# Designing a minibinder for GTP cyclohydrolase 1

The target, GTP cyclohydrolase 1: MNKVDKEKIQHAVREILEAIGEDPDREGLIETPNRVARMYEEIFSGLSEEPRDHLKVLFADEKHEELVLVKDIPFYSCCEHHLVPFFGKAHIAYLPKGGRLTGLSKLARVIDTLAKRPQLQERITKNAADIIMEELQPYGVLVVVEAEHMCMTMRGVKKPGSKTVTSAVRGIFEKDIASRAEAMSLITMK

The starting minibinder: NELSEEQRNRLLIRLFILYVIFGMTPEEIVRRAREVGDPLGNFTPEELLELGRSDPRFARFFRAQ

Predicted structure:
Amino acid sequence: MNKVDKEKIQHAVREILEAIGEDPDREGLIETPNRVARMYEEIFSGLSEEPRDHLKVLFADEKHEELVLVKDIPFYSCCEHHLVPFFGKAHIAYLPKGGRLTGLSKLARVIDTLAKRPQLQERITKNAADIIMEELQPYGVLVVVEAEHMCMTMRGVKKPGSKTVTSAVRGIFEKDIASRAEAMSLITMK
Amino acid sequence: NELSEEQRNRLLIRLFILYVIFGMTPEEIVRRAREVGDPLGNFTPEELLELGRSDPRFARFFRAQ
């Protein structure tokens, strides 16, 4: 996996500043290309990582078949359409099979790796569910992601504080498509 | 007539999302569900908690406090 090319990013940012009509050599902007390059190195670091590699199977009591929930996993990402931020929380539930568990922090790392890429909220949601199904082989997985999109806040509709909710279900939860739509409606009502 | 297993499972998952994940009170869930005609509105708040407790896979999330 190639590392982020910071010099290439710096050049591109300078060209963007010129193209929007700014002076990239003015004092307030002279370091902006370098600052953006460092920021992109951090916020896109998931491109060089494999999210599956975070999941380590831990065997617990073989009769542990209660739902496992990790809620309020924070994330920050960039929408691939315009590279504008969206951010929020992910919630992951799975029903263990055969005592196959993972550490709670490992689920958060899966989200973090996925989020640190040019992304769509629905893709984070879907890929997290698929990865957990594949690596832990649970009876079922539920992933719920709620986020605020800066493009909705700054551009277009301009609805500050609005949240978009996506969910993905696998295994025994898979027949809940209508339920997801209704739950999202109830959550977003005031 | 009682709910089918599939219908019960769908309501239970919806309830889990609203109550456990998003922290809505049972009263708030019922009120909002009735406003939009959602089947969860056909339950009392206490019946919602009983629904959650009725399934061993979910029961521990629906205990009182």

All structures and binding effects here are computed rather than measured, and may be mistaken.

## F16W and F61W

Would you rate F16W with F61W as positive, negative or null for predicted affinity? Negative, most likely. Binder Phe16, in helix 1, nestles against target Leu67, Leu69, Ala93 and Leu142, while the binder's loop residue Phe61 shares both Leu67 and Leu69. With two tryptophans, no reliable pose emerges, perhaps from crowding. The starting design remains the baseline.

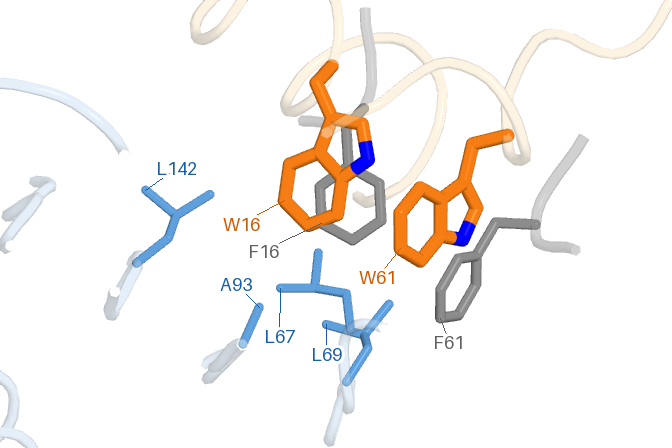
F16W and F61W by target Leu67, Leu69, Ala93 and Leu142, with old side chains gray, new ones orange and target residues blue. Only one of the repeated predictions is pictured each time, with dashes for its possible hydrogen bonds; the text counts only contacts that most of the models share.

## D38S

Is predicted binding lower or higher after D38S? Neither; it is essentially the same. The binder's loop residue Asp38 touches target Leu186 and sits near the like-charged Glu182. Serine hydrogen-bonds to that glutamate but leaves the leucine, so gain and loss may cancel. Asp38 stays.

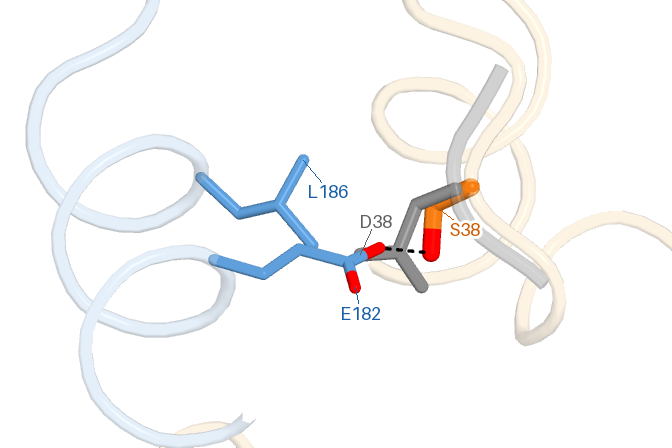
D38S beside target Glu182 and Leu186.

## I13Y and V20E

Does I13Y with V20E sacrifice binding strength? Yes, predicted strength falls sharply. In binder helix 1, Ile13 rests on target Phe173, and Val20 makes a backbone hydrogen bond to target Lys71. The variant has no dependable pose; added bulk or added charge could be responsible. Neither swap is kept.

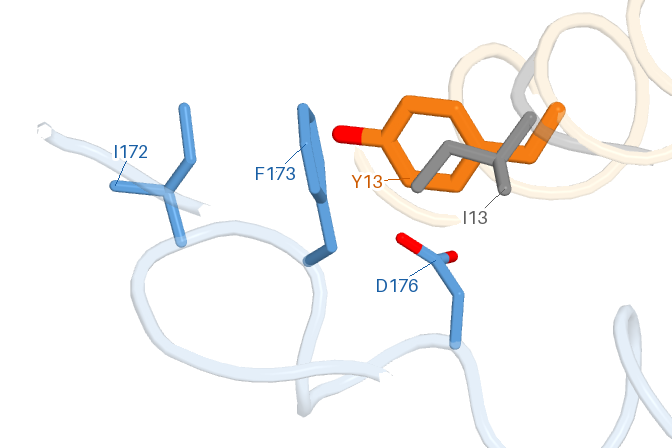
I13Y near target Ile172, Phe173 and Asp176.

## I21V

Is I21V positive, negative or null for predicted affinity? Negative, most likely. Both residues, in binder helix 1, touch target His91 and make a backbone hydrogen bond to target Lys71. Those unchanged contacts don't explain the drop, though the smaller valine may fit less snugly. Ile21 stays.

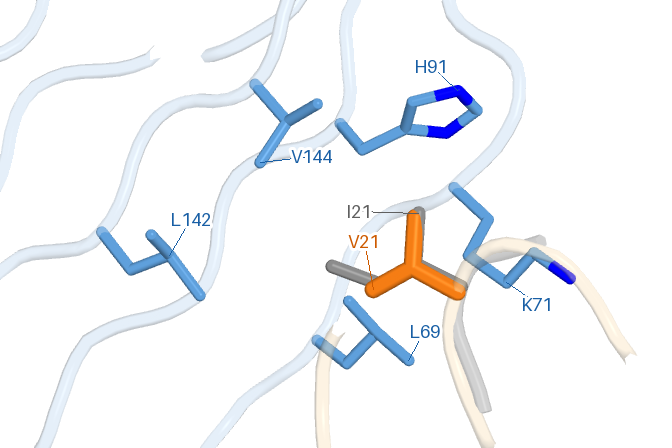
I21V among target Leu69, Lys71, His91, Leu142 and Val144.

## E6W

Does E6W leave modelled binding lower or higher? Neither, really. Glu6, early in binder helix 1, only grazes target Lys175. Tryptophan lies against it, and binder Arg10 gains a salt bridge to target Glu182, but these additions seem to count for little. The baseline stands.

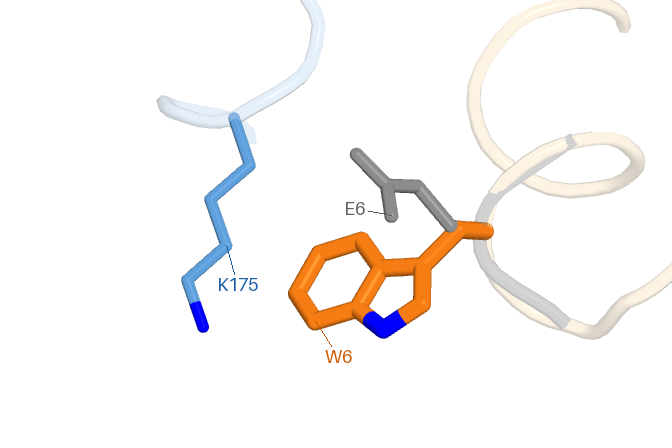
E6W beside target Lys175.

## N9S and I13A

Do N9S and I13A together cost binding strength? Yes, the prediction is weaker. Along binder helix 1, Asn9 brushes target Ile172 and Ile13 leans on target Phe173. Serine finds no steady partner, and alanine scarcely reaches the ring. Lost hydrophobic contact is a plausible cause, though this step cannot separate the swaps. Both are dropped.

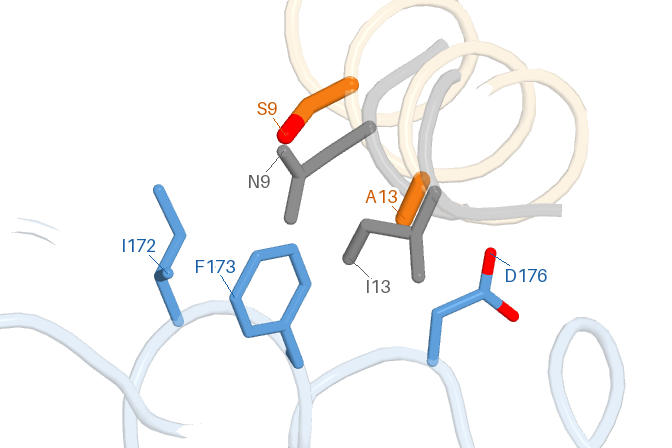
N9S and I13A near target Ile172, Phe173 and Asp176.

## F16A and F22Y

How would you rate F16A with F22Y: positive, negative or null? Negative for affinity, the prediction says. In binder helix 1, alanine gives up Phe16's entire hydrophobic patch. Tyr22 keeps Phe22's contacts with target Val144 and Ile187 but loses Glu146 and Val165. Either change could hurt, and neither is kept.

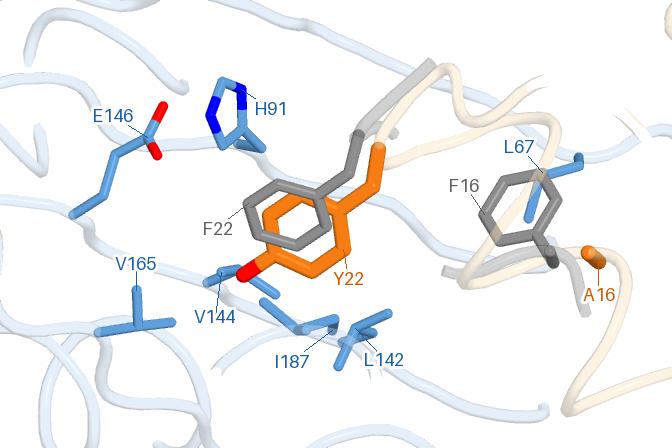
F16A and F22Y with target Leu67, His91, Leu142, Val144, Glu146, Val165 and Ile187.

## R14M and P56K

Is predicted binding lower or higher after R14M with P56K? Higher. In binder helix 1, Arg14 lies across target Ser179, Glu182 and Ala183; methionine keeps only the nonpolar alanine. In the binder's loop, Pro56 hardly reaches target Glu66, whereas lysine forms a salt bridge with Glu65. Both fit their surroundings chemically, so the credit cannot be divided. This pair becomes the baseline.

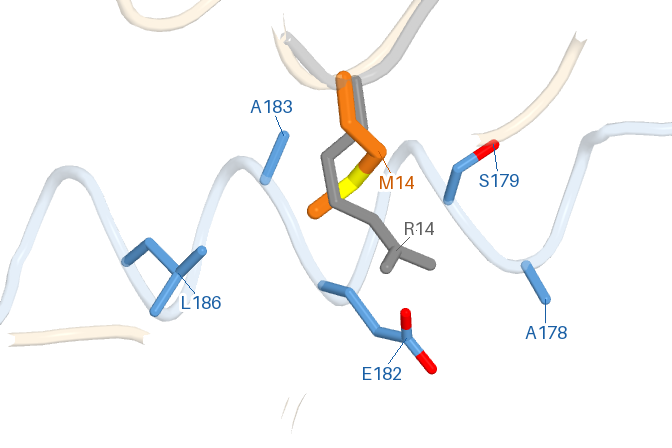
R14M near target Ser179, Glu182, Ala183 and Leu186.

## F16W

Does F16W alone sacrifice strength? Yes, a great deal of predicted strength. Tryptophan touches the same target residues as Phe16, but binder Arg57 loses its backbone hydrogen bond to target Leu67. The larger ring may nudge the neighboring loop away, and a new salt bridge from binder Asp38 to target Arg180 doesn't compensate. Phe16 stays.

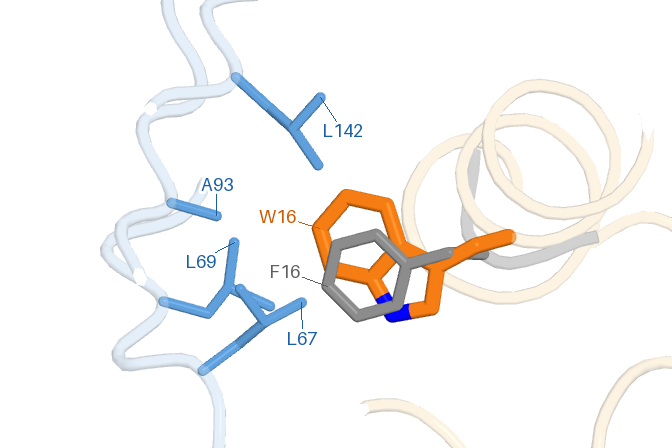
F16W against target Leu67, Leu69, Ala93 and Leu142.

## I17M

Would you call I17M positive, negative or null for computed affinity? Positive, most likely. Ile17, in binder helix 1, contacts target Leu142; methionine reaches Val144 as well, and binder Ile13 now meets Leu142. A longer, flexible chain seems to fill this hydrophobic surface better, even though binder Val20 loses its hydrogen bond. Met17 joins the baseline.

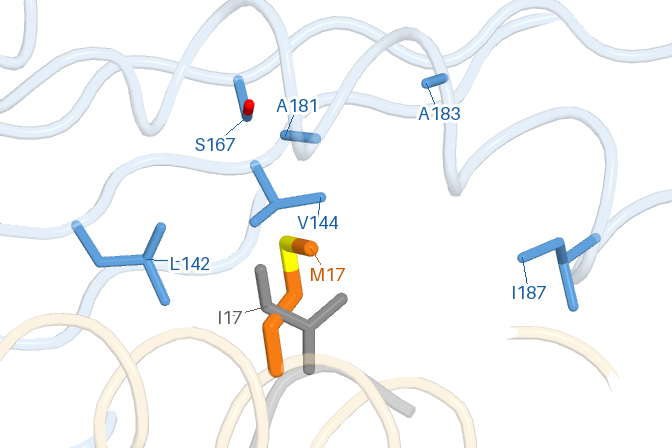
I17M near target Leu142, Val144, Ala183 and Ile187.

## F58P

Is modelled binding lower or higher with F58P? Much lower. The binder's loop residue Phe58 spans target Leu67 and Phe173, and with proline no trustworthy pose appears. Proline removes the aromatic ring and constrains the backbone, and either could unsettle the loop. Phe58 stays.

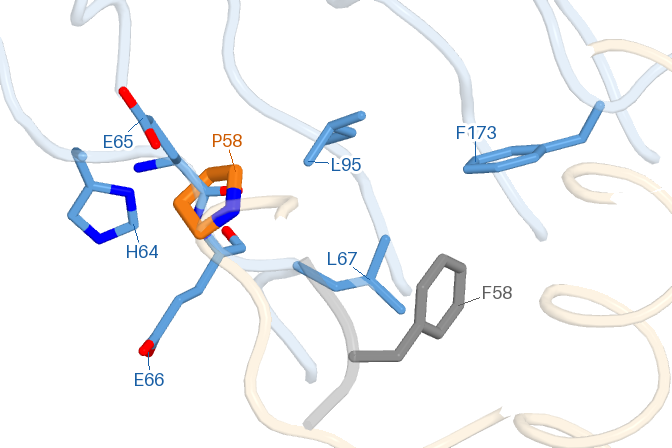
F58P, laid onto the earlier design's pose, near target Leu67, Leu95 and Phe173.

## M24F and R57M

Do M24F and R57M give up binding strength? Yes, heavily, by prediction. Both sit in binder loops. Phe24 reaches target Ile187, where Met24 had no steady partner. Met57 keeps Arg57's backbone bond to target Leu67 and contact with Leu95, and adds packing against Leu67 and Phe173. However, binder Phe58 loses target Phe173, and binder Ile13 and Met17 each shed a hydrophobic partner. The new contacts may displace more useful ones. Both swaps are discarded.

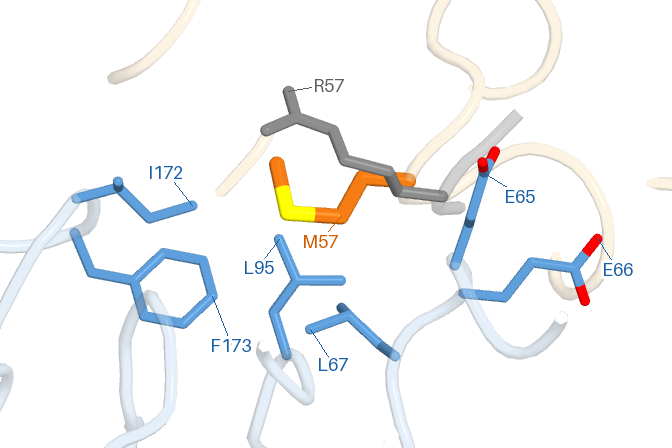
R57M near target Leu67, Leu95 and Phe173.

## R32F and K56E

Is R32F with K56E positive, negative or null for predicted affinity? Negative, most likely. Arg32, in binder helix 2, hydrogen-bonds to the backbone of target Ile187, which phenylalanine's ring cannot do. In the binder's loop, Glu56 replaces the salt bridge to target Glu65 with neighboring like charges. Either could explain the decline, and the baseline holds.

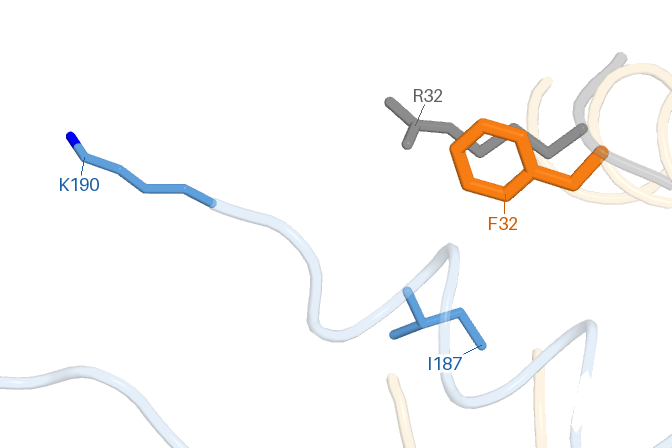
R32F near target Ile187 and Lys190.

## R10D

After R10D, is predicted binding lower or higher? Far lower. Arg10, in binder helix 1, lies against target Lys175. Aspartate instead makes a salt bridge and a backbone hydrogen bond with target Arg180, while binder Ile13 and Ile21 lose target Leu142 and Leu69, respectively. Possibly the new charge pair comes at the expense of hydrophobic packing. Arg10 stays.

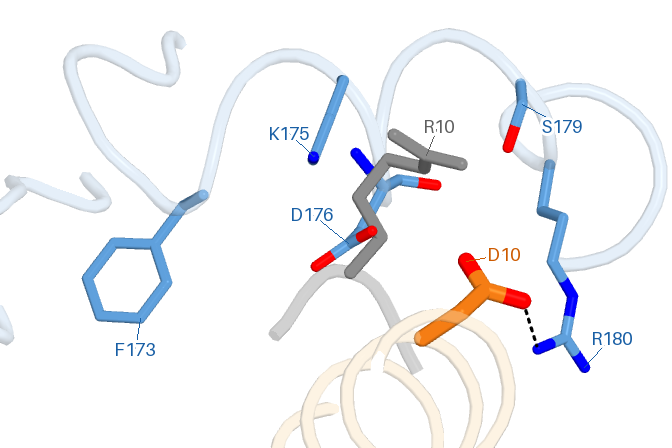
R10D near target Lys175, Asp176, Ser179 and Arg180.

## F22L

Does F22L sacrifice binding strength? No, predicted strength improves. In this baseline, Phe22 of binder helix 1 touches target Val144. Leucine turns to target Glu146 and Ile187, and binder Ile21 takes over Val144. A smaller nonpolar side chain may let both neighbors settle in. Leu22 enters the baseline.

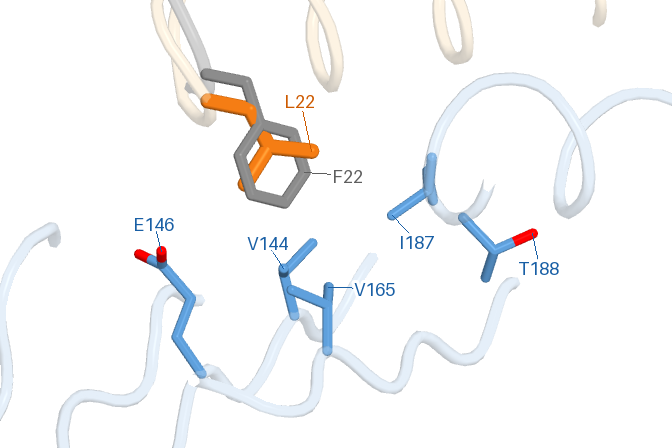
F22L among target Val144, Glu146, Val165 and Ile187.

## R31Y and R57Y

How do R31Y and R57Y rate for predicted affinity: positive, negative or null? Strongly negative, most likely. Position 31, in binder helix 2, has no steady target contact either way. Tyr57 still touches target Leu95 but lacks the backbone bond to Leu67. The pose shifts, and binder Phe16 leaves target Leu69. Position 57 is the likelier cause, though it isn't isolated here. Neither swap is kept.

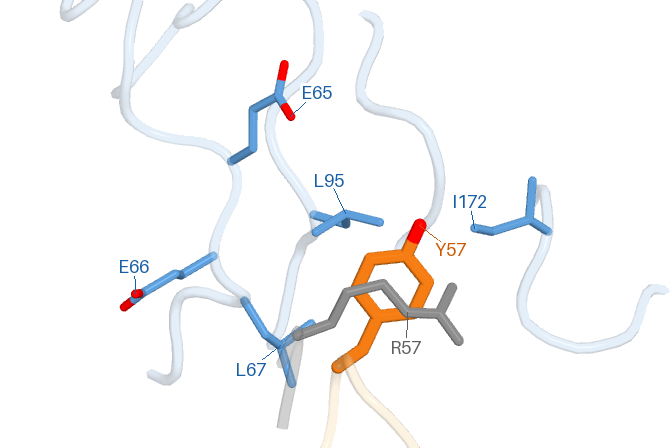
R57Y near target Glu66, Leu67 and Leu95.

## R57K

Is computed binding lower or higher after R57K? Far lower. Lysine preserves the charge and touches target Leu95 and Ile172, yet the backbone bond to Leu67 disappears. The pose moves, and binder Met14, Met17 and Leu18 meet target Met184. Charge alone appears insufficient; arginine's particular shape may help seat the loop. Arg57 stays.

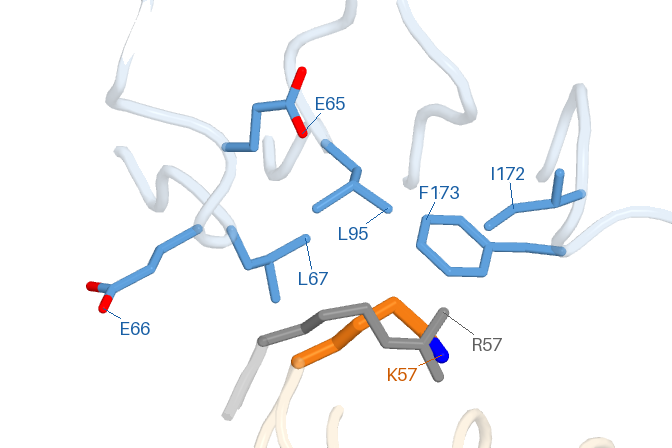
R57K near target Leu67, Leu95 and Ile172.

## L18F and G37R

Do L18F and G37R cost binding strength? Yes, predicted strength declines. In binder helix 1, Leu18 rests on target Leu186, whereas phenylalanine meets Ala181 and Met184. The binder's loop residue Gly37 skims target Glu182, but arginine finds no steady partner. Binder Val36 also loses target Leu186, so uncovering that leucine may matter. Both swaps are dropped.

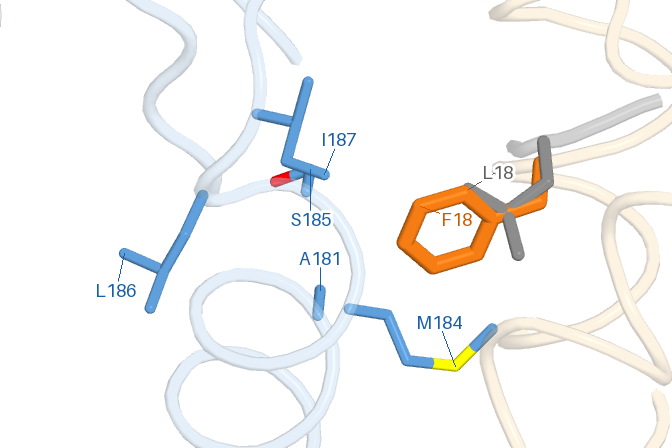
L18F near target Ala181, Met184 and Leu186.

## The resulting design

The best design carries R14M, I17M, F22L and P56K. It has a confidently modelled interface and is predicted to bind far better than the start.

Its sequence: NELSEEQRNRLLIMLFMLYVILGMTPEEIVRRAREVGDPLGNFTPEELLELGRSDKRFARFFRAQ

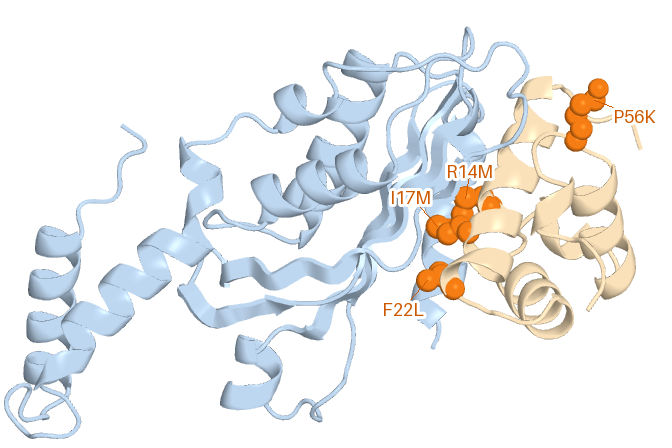
The whole final complex, with the target pale blue, the binder pale orange and side chains that differ from the start as orange spheres.

## What this target wants

The predictions favor a well-fitted hydrophobic face on binder helix 1. Phe16 covers target Leu67, Leu69, Ala93 and Leu142, flanked by aliphatic Ile13, Met17, Leu18, Ile21 and Leu22. Size matters in both directions: position 16 prefers phenylalanine to tryptophan, 17 methionine to isoleucine, 21 isoleucine to valine, and 22 leucine to phenylalanine.

In the binder's loop, they favor Arg57 with its backbone bond to target Leu67, and aromatic Phe58 and Phe61 around that same leucine. Binder Lys56 and Arg60 pair with target Glu65 and Glu66, although Lys56's predicted benefit is seen only alongside Met14. Binder Arg32 offers a hydrogen bond to the backbone near the target's C-terminus.

The predictions argue against proline at binder position 58, aspartate at 10, and replacing Arg57, even with lysine. They also caution against trusting a new contact by itself, since a salt bridge or larger ring can come with lost packing elsewhere.